# The interface between a minibinder and an asterid F-box protein

The target, an F-box family protein from asterids, is represented by this sequence: MRQYILFYRFSEVAHLHRVFWLDIGGTIGTQLLSKRTKYVVYLRFKLAEEHWGLENANAFVRFVNRVSYKEAEERASRVSLVGENVRRRNLKCPQRRVDGWMEIELGNFINDTGDDEDVEARLMEIMQLHGKGGLIVQGIEFRPE

The starting design is a 65-residue minibinder: VASRSISKRTPEGASSTINFPPTLADGEKLRREITDKDGNTYVVEIEARKDGDNTTYDITISLKQ

The predicted pose of the binder on its target:
């Protein structure tokens, strides 16, 4: 069974009450995934009633051994965790799920050979000194297309 | 597959990490200090709250004087 093998336990969540930076990430071995399959990677989250500082972040998906962290960071997509269904050029925005959680695309990749490689997905905002808060993270989903 | 903390790096290259999820009992707190290369020290506090099968980790970062 290889449709979708994502470890992240959705019964455990992180509530970022007040933080100075965002650096949320995870890795998965491609041997757990289907060969010749495109995957789209999502962050599952909620916004607390009081939230701030979440309007700008960067996200990427990379094969760890093919693209360095620095290269991936330079090519990262701009994302906003606020403003569901807003369509803006060069800005990824979240969508609401049926279950009431939000999701936002971090990136995508093709698992062409299924070799034992690591894929890293990451969302970060490490350049601003201002506080951020009210982010509730459920996990990172690797979804086949 | 390694779990990484939700908020664990500064732009100045501090590399202190907290593996997520931390191993904490209900109501237990974890406190770590992280110092960046400029000498700023941050206090990271994590508290686990369990409700049935669900666990919420409340994370707060503050600047140490």
């Amino acid at each position: 069974m290889r449709q979708y093998i994502l470890f992240y336990r959705f019964s455990e969540v992180a509530h970022l009450h007040r933080v100075f930076w965002l650096d949320i990430g995870g890795t998965i071995g491609t041997q757990l995934l289907s060969k010749r399959t495109k995957y789209v990677v999502y962050l599952r989250f909620k916004l607390a009633e009081e939230h701030w500082g979440l309007e700008n972040a960067n996200a990427f998906v990379r094969f760890v051994n093919r693209v360095s962290y620095k290269e991936a960071e330079e090519r990262a997509s701009r994302v906003s965790l606020v403003g569901e269904n807003v369509r803006r050029r060069n800005l990824k925005c979240p969508q609401r799920r049926v279950d009431g959680w939000m999701e936002i695309e971090l990136g995508n990749f093709i698992n062409d050979t299924g070799d034992d490689e690591d894929v890293e997905a990451r969302l970060m905002e490490i350049m601003q000194l201002h506080g951020k808060g009210g982010l509730i993270v459920q996990g990172i989903e690797f979804r086949p297309e | 597959v390694a779990s990484r903390s939700i908020s664990k790096r500064t732009p100045e290259g501090a590399s202190s990490t907290i593996n997520f999820p931390p191993t904490l009992a209900d109501g237990e707190k974890l406190r770590r200090e992280i110092t960046d290369k400029d000498g700023n020290t941050y206090v990271v506090e994590i508290e686990a709250r369990k409700d049935g099968d669900n666990t919420t980790y409340d994370i707060t970062i503050s600047l140490k004087q």

The site centres on target residues S11 to W21. The binder's fifth strand pairs with the backbone of target S11, V13, H15, H17 and R18, its first strand rests against target A14 and W21, and its Y42 meets target F20 and W21. Every statement about binding here derives from a computed assessment of a modelled structure, and nothing is measured. Each variant is made from, and compared with, the baseline, meaning the best design so far.

## The fifth strand and its neighbours

The first variant combines T56I, Y57K and I61F. In the baseline, binder T56 lies against target V13, Y57 against target E12, and I61 against target V19 and W21. The set is predicted to be harmful. No reliable pose emerges, so the cause is uncertain, though lysine may be a poor substitute for the packing surface of a tyrosine ring.

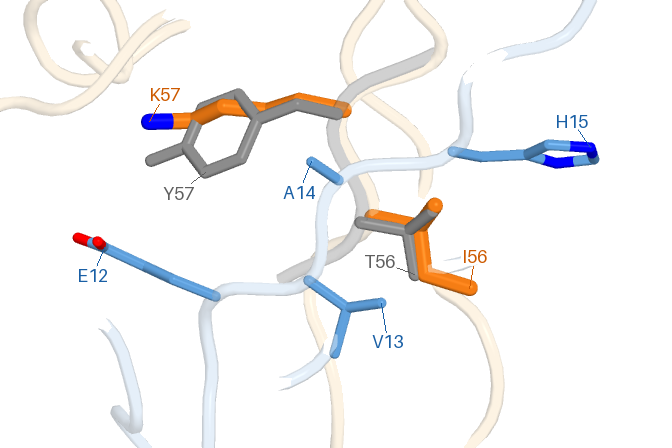
Y57K and T56I beside target E12, V13, A14 and H15, with old side chains in gray, new ones in orange and target residues in blue. Dashes in these pictures mark polar contacts in a single prediction; the text goes by what most predictions agree on, which may be fewer bonds.

Next come R9E, T55V and T60S. Binder R9 has a backbone hydrogen bond with target W21, T55 pairs with target S11 and V13, and T60 grazes target H17 and R18. This variant is predicted to bind worse. Its placement is uncertain, and the charge reversal is only one possible cause.

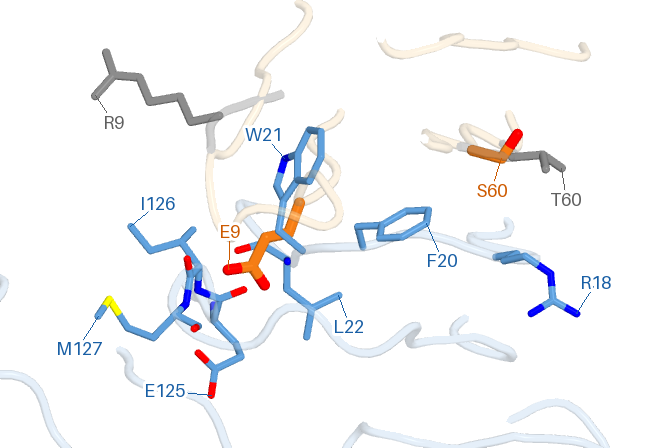
R9E and T60S, laid onto the baseline pose, near target R18, W21, E125 and I126.

K8W and T56W put tryptophans where the binder skims target W21 and D23 and touches target V13, respectively. The pair is predicted to be harmless but brings no advantage, and is not retained. Binder W8 now meets target W21, W56 spans target V13, H15 and I136, and the first strand gains backbone bonds to target T27 and D23. Added contacts evidently need not improve a prediction.

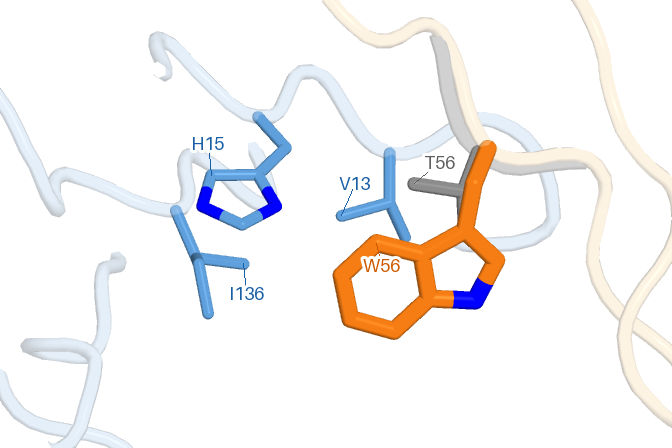
T56W with target V13, H15 and I136.

In the variant carrying F20L, N40R and I59L, the original phenylalanine touches target A14, the isoleucine touches target L16, and the asparagine has no lasting partner. Predicted binding is worse. The model cannot place this binder securely; losing a ring or a strand-favouring, β-branched side chain could each contribute.

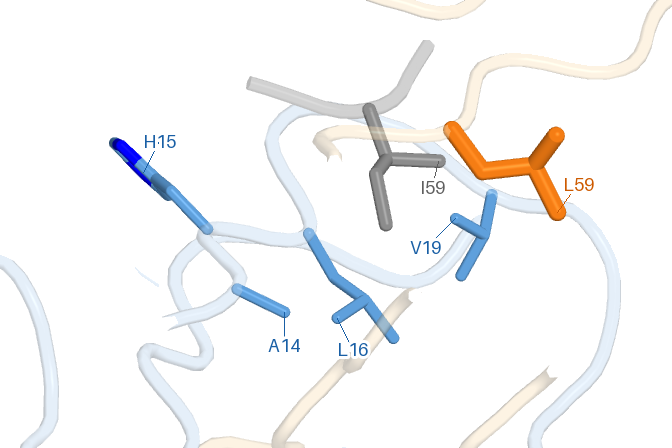
I59L, superimposed on the baseline pose, with target A14, H15, L16 and V19.

T10D, Y57R and D58Y replace residues that respectively lean on target W21, lean on target E12 and hydrogen-bond to target H15. Together they are predicted to be harmful, and yield no dependable structure. Both variants that put a charge at binder position 57 fare worse, which suggests, without isolating it, a role for the tyrosine.

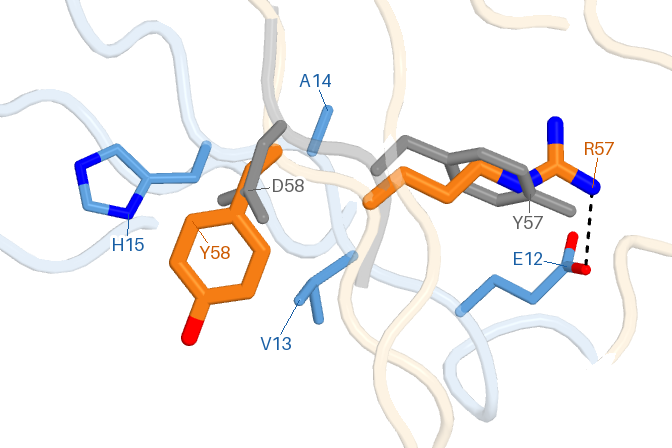
Y57R and D58Y alongside target E12 to H15.

## The first strand and position 61

Binder R4 and S7 only brush target G25 and D23, while binder F20 sits on target A14. With R4L, S7T and F20L, the design is predicted to bind worse. Its contacts cannot be read with confidence, but the recurrence of F20L hints that this ring matters.

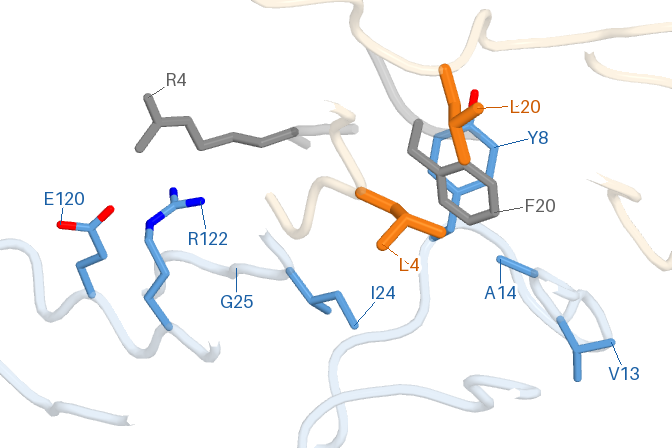
R4L and F20L among target Y8, A14, I24 and G25.

Another variant makes I6R, K8H and I61W. Binder I6 contacts target A14, K8 lies at the fringe of target W21 and D23, and I61 contacts target V19 and W21. The combination is predicted to be harmful. No convincing pose results, perhaps because a charge replaces a nonpolar contact or because tryptophan crowds the target loop.

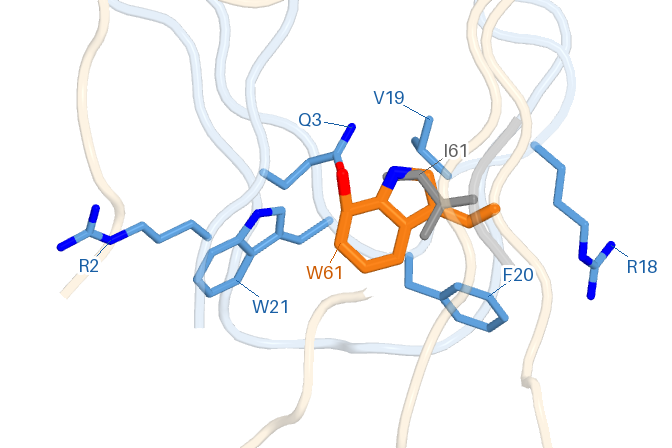
I61W beside target R18, V19, F20 and W21.

I6M and P11E alter the binder's contacts with target A14 and I126. The result is predicted to bind worse, with no settled arrangement on the target. Both new side chains are more flexible than the old ones, which might loosen the first strand and the following loop.

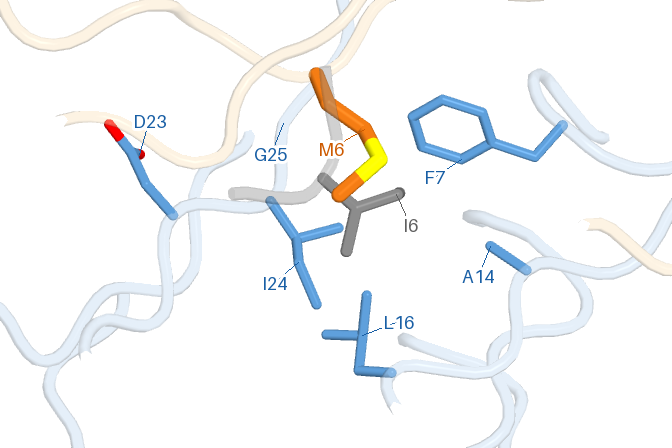
I6M with target F7, A14, L16 and I24.

I6V, T55V and I59L affect residues lying against target A14, along target S11 and V13, and against target L16, respectively. These changes are predicted to be harmful. The pose is again unresolved, but every substitution of binder I6 or I59 accompanies a decline, so isoleucine's exact shape may count.

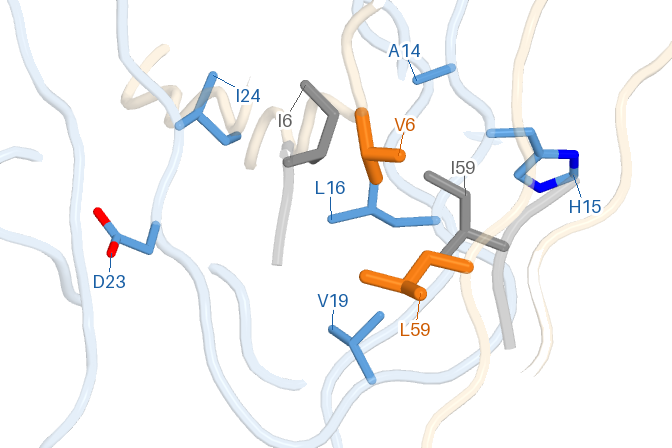
I59L and I6V, placed on the baseline pose, near target A14, L16, V19 and I24.

R4F and I61E exchange an arginine that scarcely reaches target G25 and an isoleucine resting on target V19 and W21. This variant is predicted to bind far better and becomes the baseline. Binder F4 nestles among target L6, F7, I24, V137 and I140, a hydrophobic patch that plausibly suits a phenyl ring more than a charge. Nearby, binder V1 and S3 pair with the backbone of target G29 and T27, and A2 meets target Y4, although R9 loses its bond to target W21. Binder E61 keeps the pairing with target R18 and hydrogen-bonds to the backbone of target F20. Either change, or both, could underlie the gain.

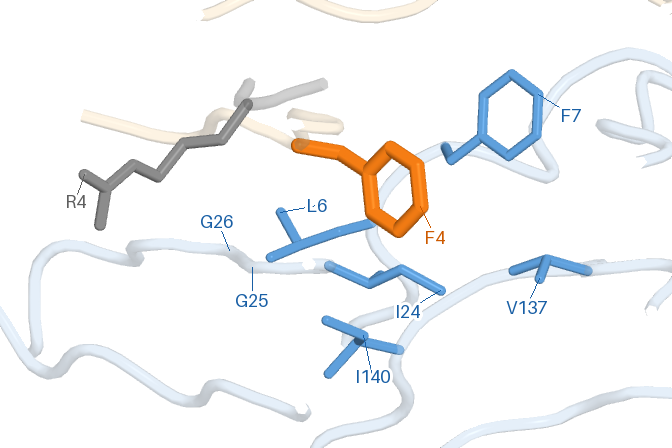
R4F, with the old binder laid onto the new pose, among target L6, F7, I24, V137 and I140.

A2I and E61H then replace the alanine on target Y4 and the glutamate on target V19 and F20. The pair is predicted to be harmful. Binder I2 shifts to target F7 and I28, while F4 loses target L6 and R9 loses a salt bridge to target D23. Since H61 preserves the bond to the target F20 backbone, a disturbed first strand is a reasonable explanation, though losing the acid may also matter.

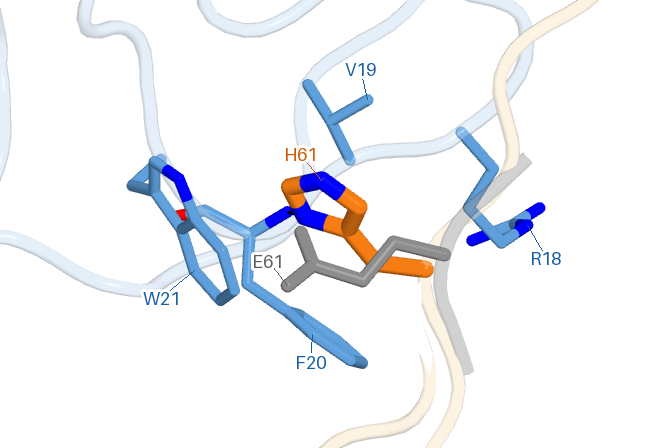
E61H against target R18 to W21.

## Both paired strands and the loop beside target S11

F4N and D53E change the ring in the hydrophobic patch and a loop residue at the margin of target F10 and S11. The design is predicted to bind far worse. Binder N4 still reaches target L6 and F7 but not I24, V137 or I140, while binder E53 stays peripheral. The likelier cause is that a small polar amide leaves the patch poorly covered.

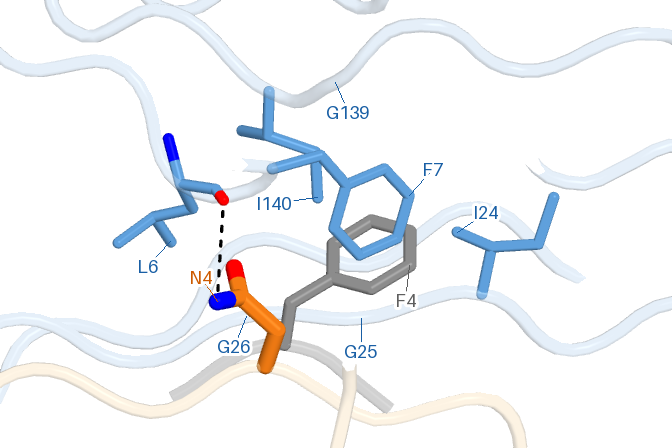
F4N with target L6, F7, I24 and I140.

The next variant carries K8F, N54S and T55V. Beforehand, binder K8 rests on target W21, N54 hardly meets target S11, and T55 pairs with target S11 and V13. The changes are predicted to be helpful, and all enter the baseline. Binder F8 lies on target V19, S54 settles against target S11, and V55 adds contact with target E12. A closer fit at the start of the fifth strand may be responsible, but the contributions cannot be separated.

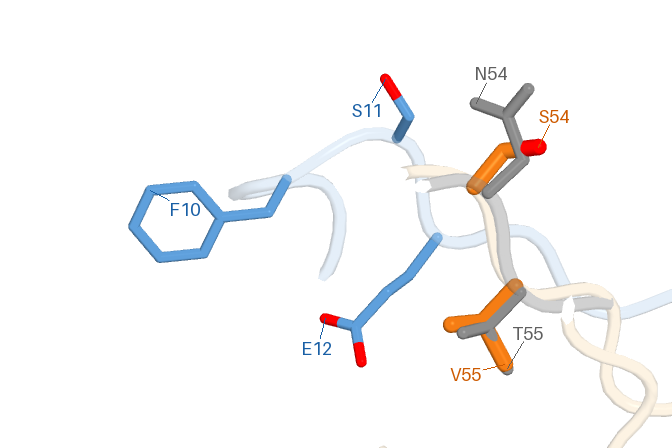
T55V and N54S beside target F10, S11 and E12.

V1N, F8A and V55T replace side chains touching target T27 and D118, target V19, and target E12, respectively. Predicted to bind better, this variant becomes the baseline in turn. Binder N1 and T55 keep their backbone pairing, A8, I34 and E61 all come against target W21, and P11 moves from that tryptophan to target M127. A small residue at position 8 may let the binder close around the indole ring. Neither F8 nor V55 appears essential.

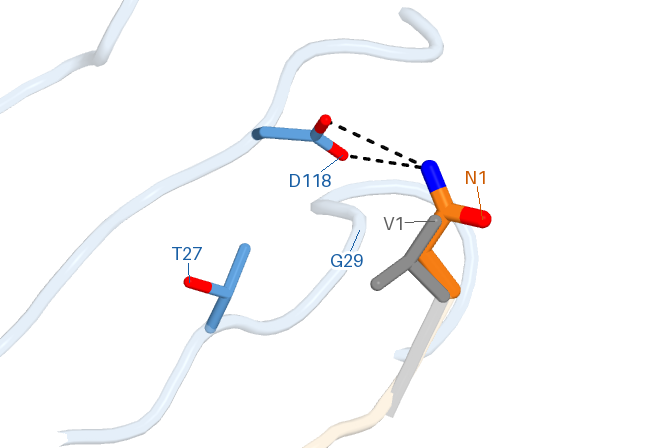
V1N near target T27, G29 and D118.

R9E, F20P and E61Y act at separate places. Binder R9 forms a salt bridge with target D23 and a hydrogen bond with target Y69, despite lying near target R122. Binder F20 covers target F7 and A14, and E61 holds the target loop from R18 to W21. The set is predicted to be very harmful, leaving no trustworthy pose. Repulsion between binder E9 and target D23 is plausible, as are costs from losing the phenylalanine and enlarging position 61.

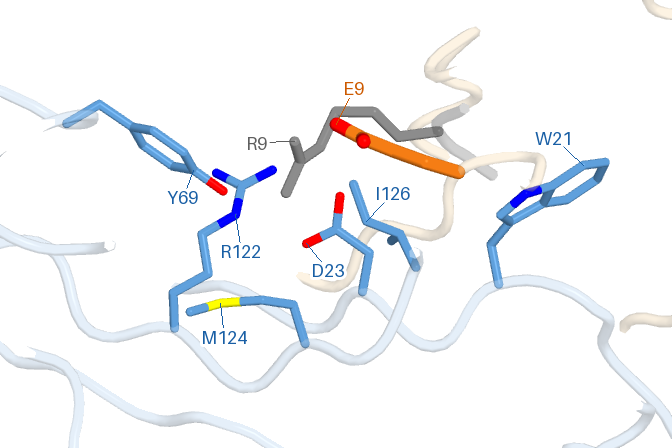
R9E, overlaid on the baseline pose, with target D23, Y69, R122 and I126.

S3P and E61I change the serine paired with target T27 and the glutamate bonded to the target F20 backbone. Predicted binding is far worse. Binder P3 retains a backbone bond to target T27, but N1 and A2 lose target G29 and Y4. Binder I61 still lies on the loop, without the bond to target F20. Proline, lacking an amide hydrogen, may fray the strand, and isoleucine's side chain cannot hydrogen-bond, so both could contribute.

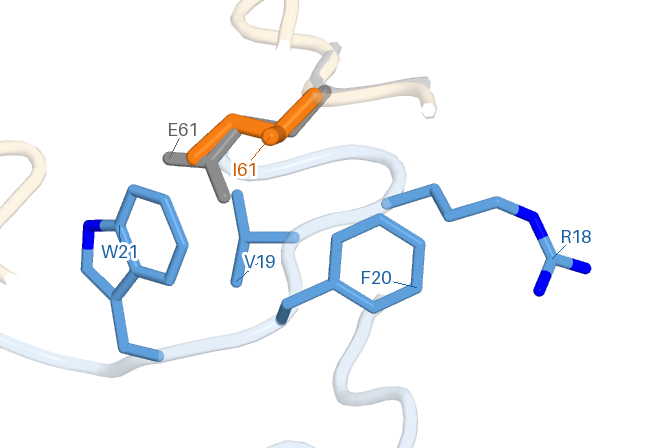
E61I with target R18, V19, F20 and W21.

S7N, D53H and D58Y involve a serine paired with target D23, an aspartate skirting target F10 and S11, and another bonded to target H17. They are predicted to be harmless, with no clear gain, so the baseline stands. Binder N7 adds a bond to the target D23 backbone, H53 remains marginal, and Y58 turns to target H15. These positions may be tolerant, or small effects may cancel.

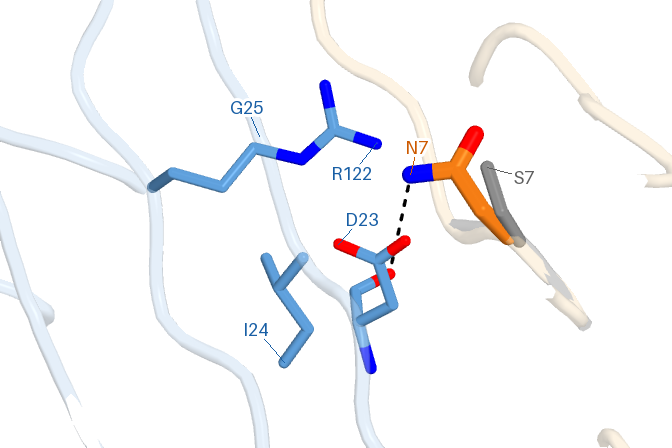
S7N beside target D23, I24, G25 and R122.

## The whole interface

The best design is the variant produced by V1N, F8A and V55T. It differs from the start by V1N, R4F, K8A, N54S and I61E, and is predicted to bind far better, with a confidently modelled interface.

Its sequence is: NASFSISARTPEGASSTINFPPTLADGEKLRREITDKDGNTYVVEIEARKDGDSTTYDITESLKQ

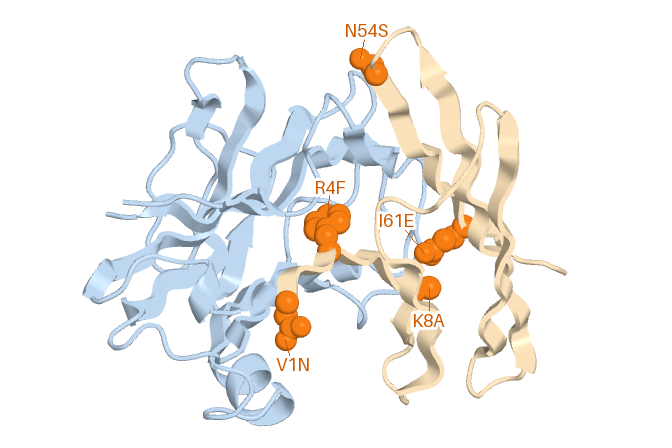
The final complex, with the target in pale blue, the binder in pale orange and side chains that differ from the start as orange spheres.

The predictions favour a binder that pairs along two target segments, its first strand following D23 to G29 and its fifth following S11 to R18. They favour phenylalanine at binder position 4, covering the patch around target I24 and I140, and glutamate at position 61, bonded to the target F20 backbone. Binder A8, T10, I34 and Y42 surround target W21, and R9 complements target D23. Binder I6, F20, Y57 and I59 supply nonpolar and aromatic packing that appears worth preserving.

Because the changes always come in groups, these preferences remain inferences. The predictions argue against a small polar or charged residue at binder position 4, an acid at 9, a positive charge at 57 and an aromatic ring at 61. They also disfavour extra bulk at position 2 and proline at 3, where the first strand must lie close along the target.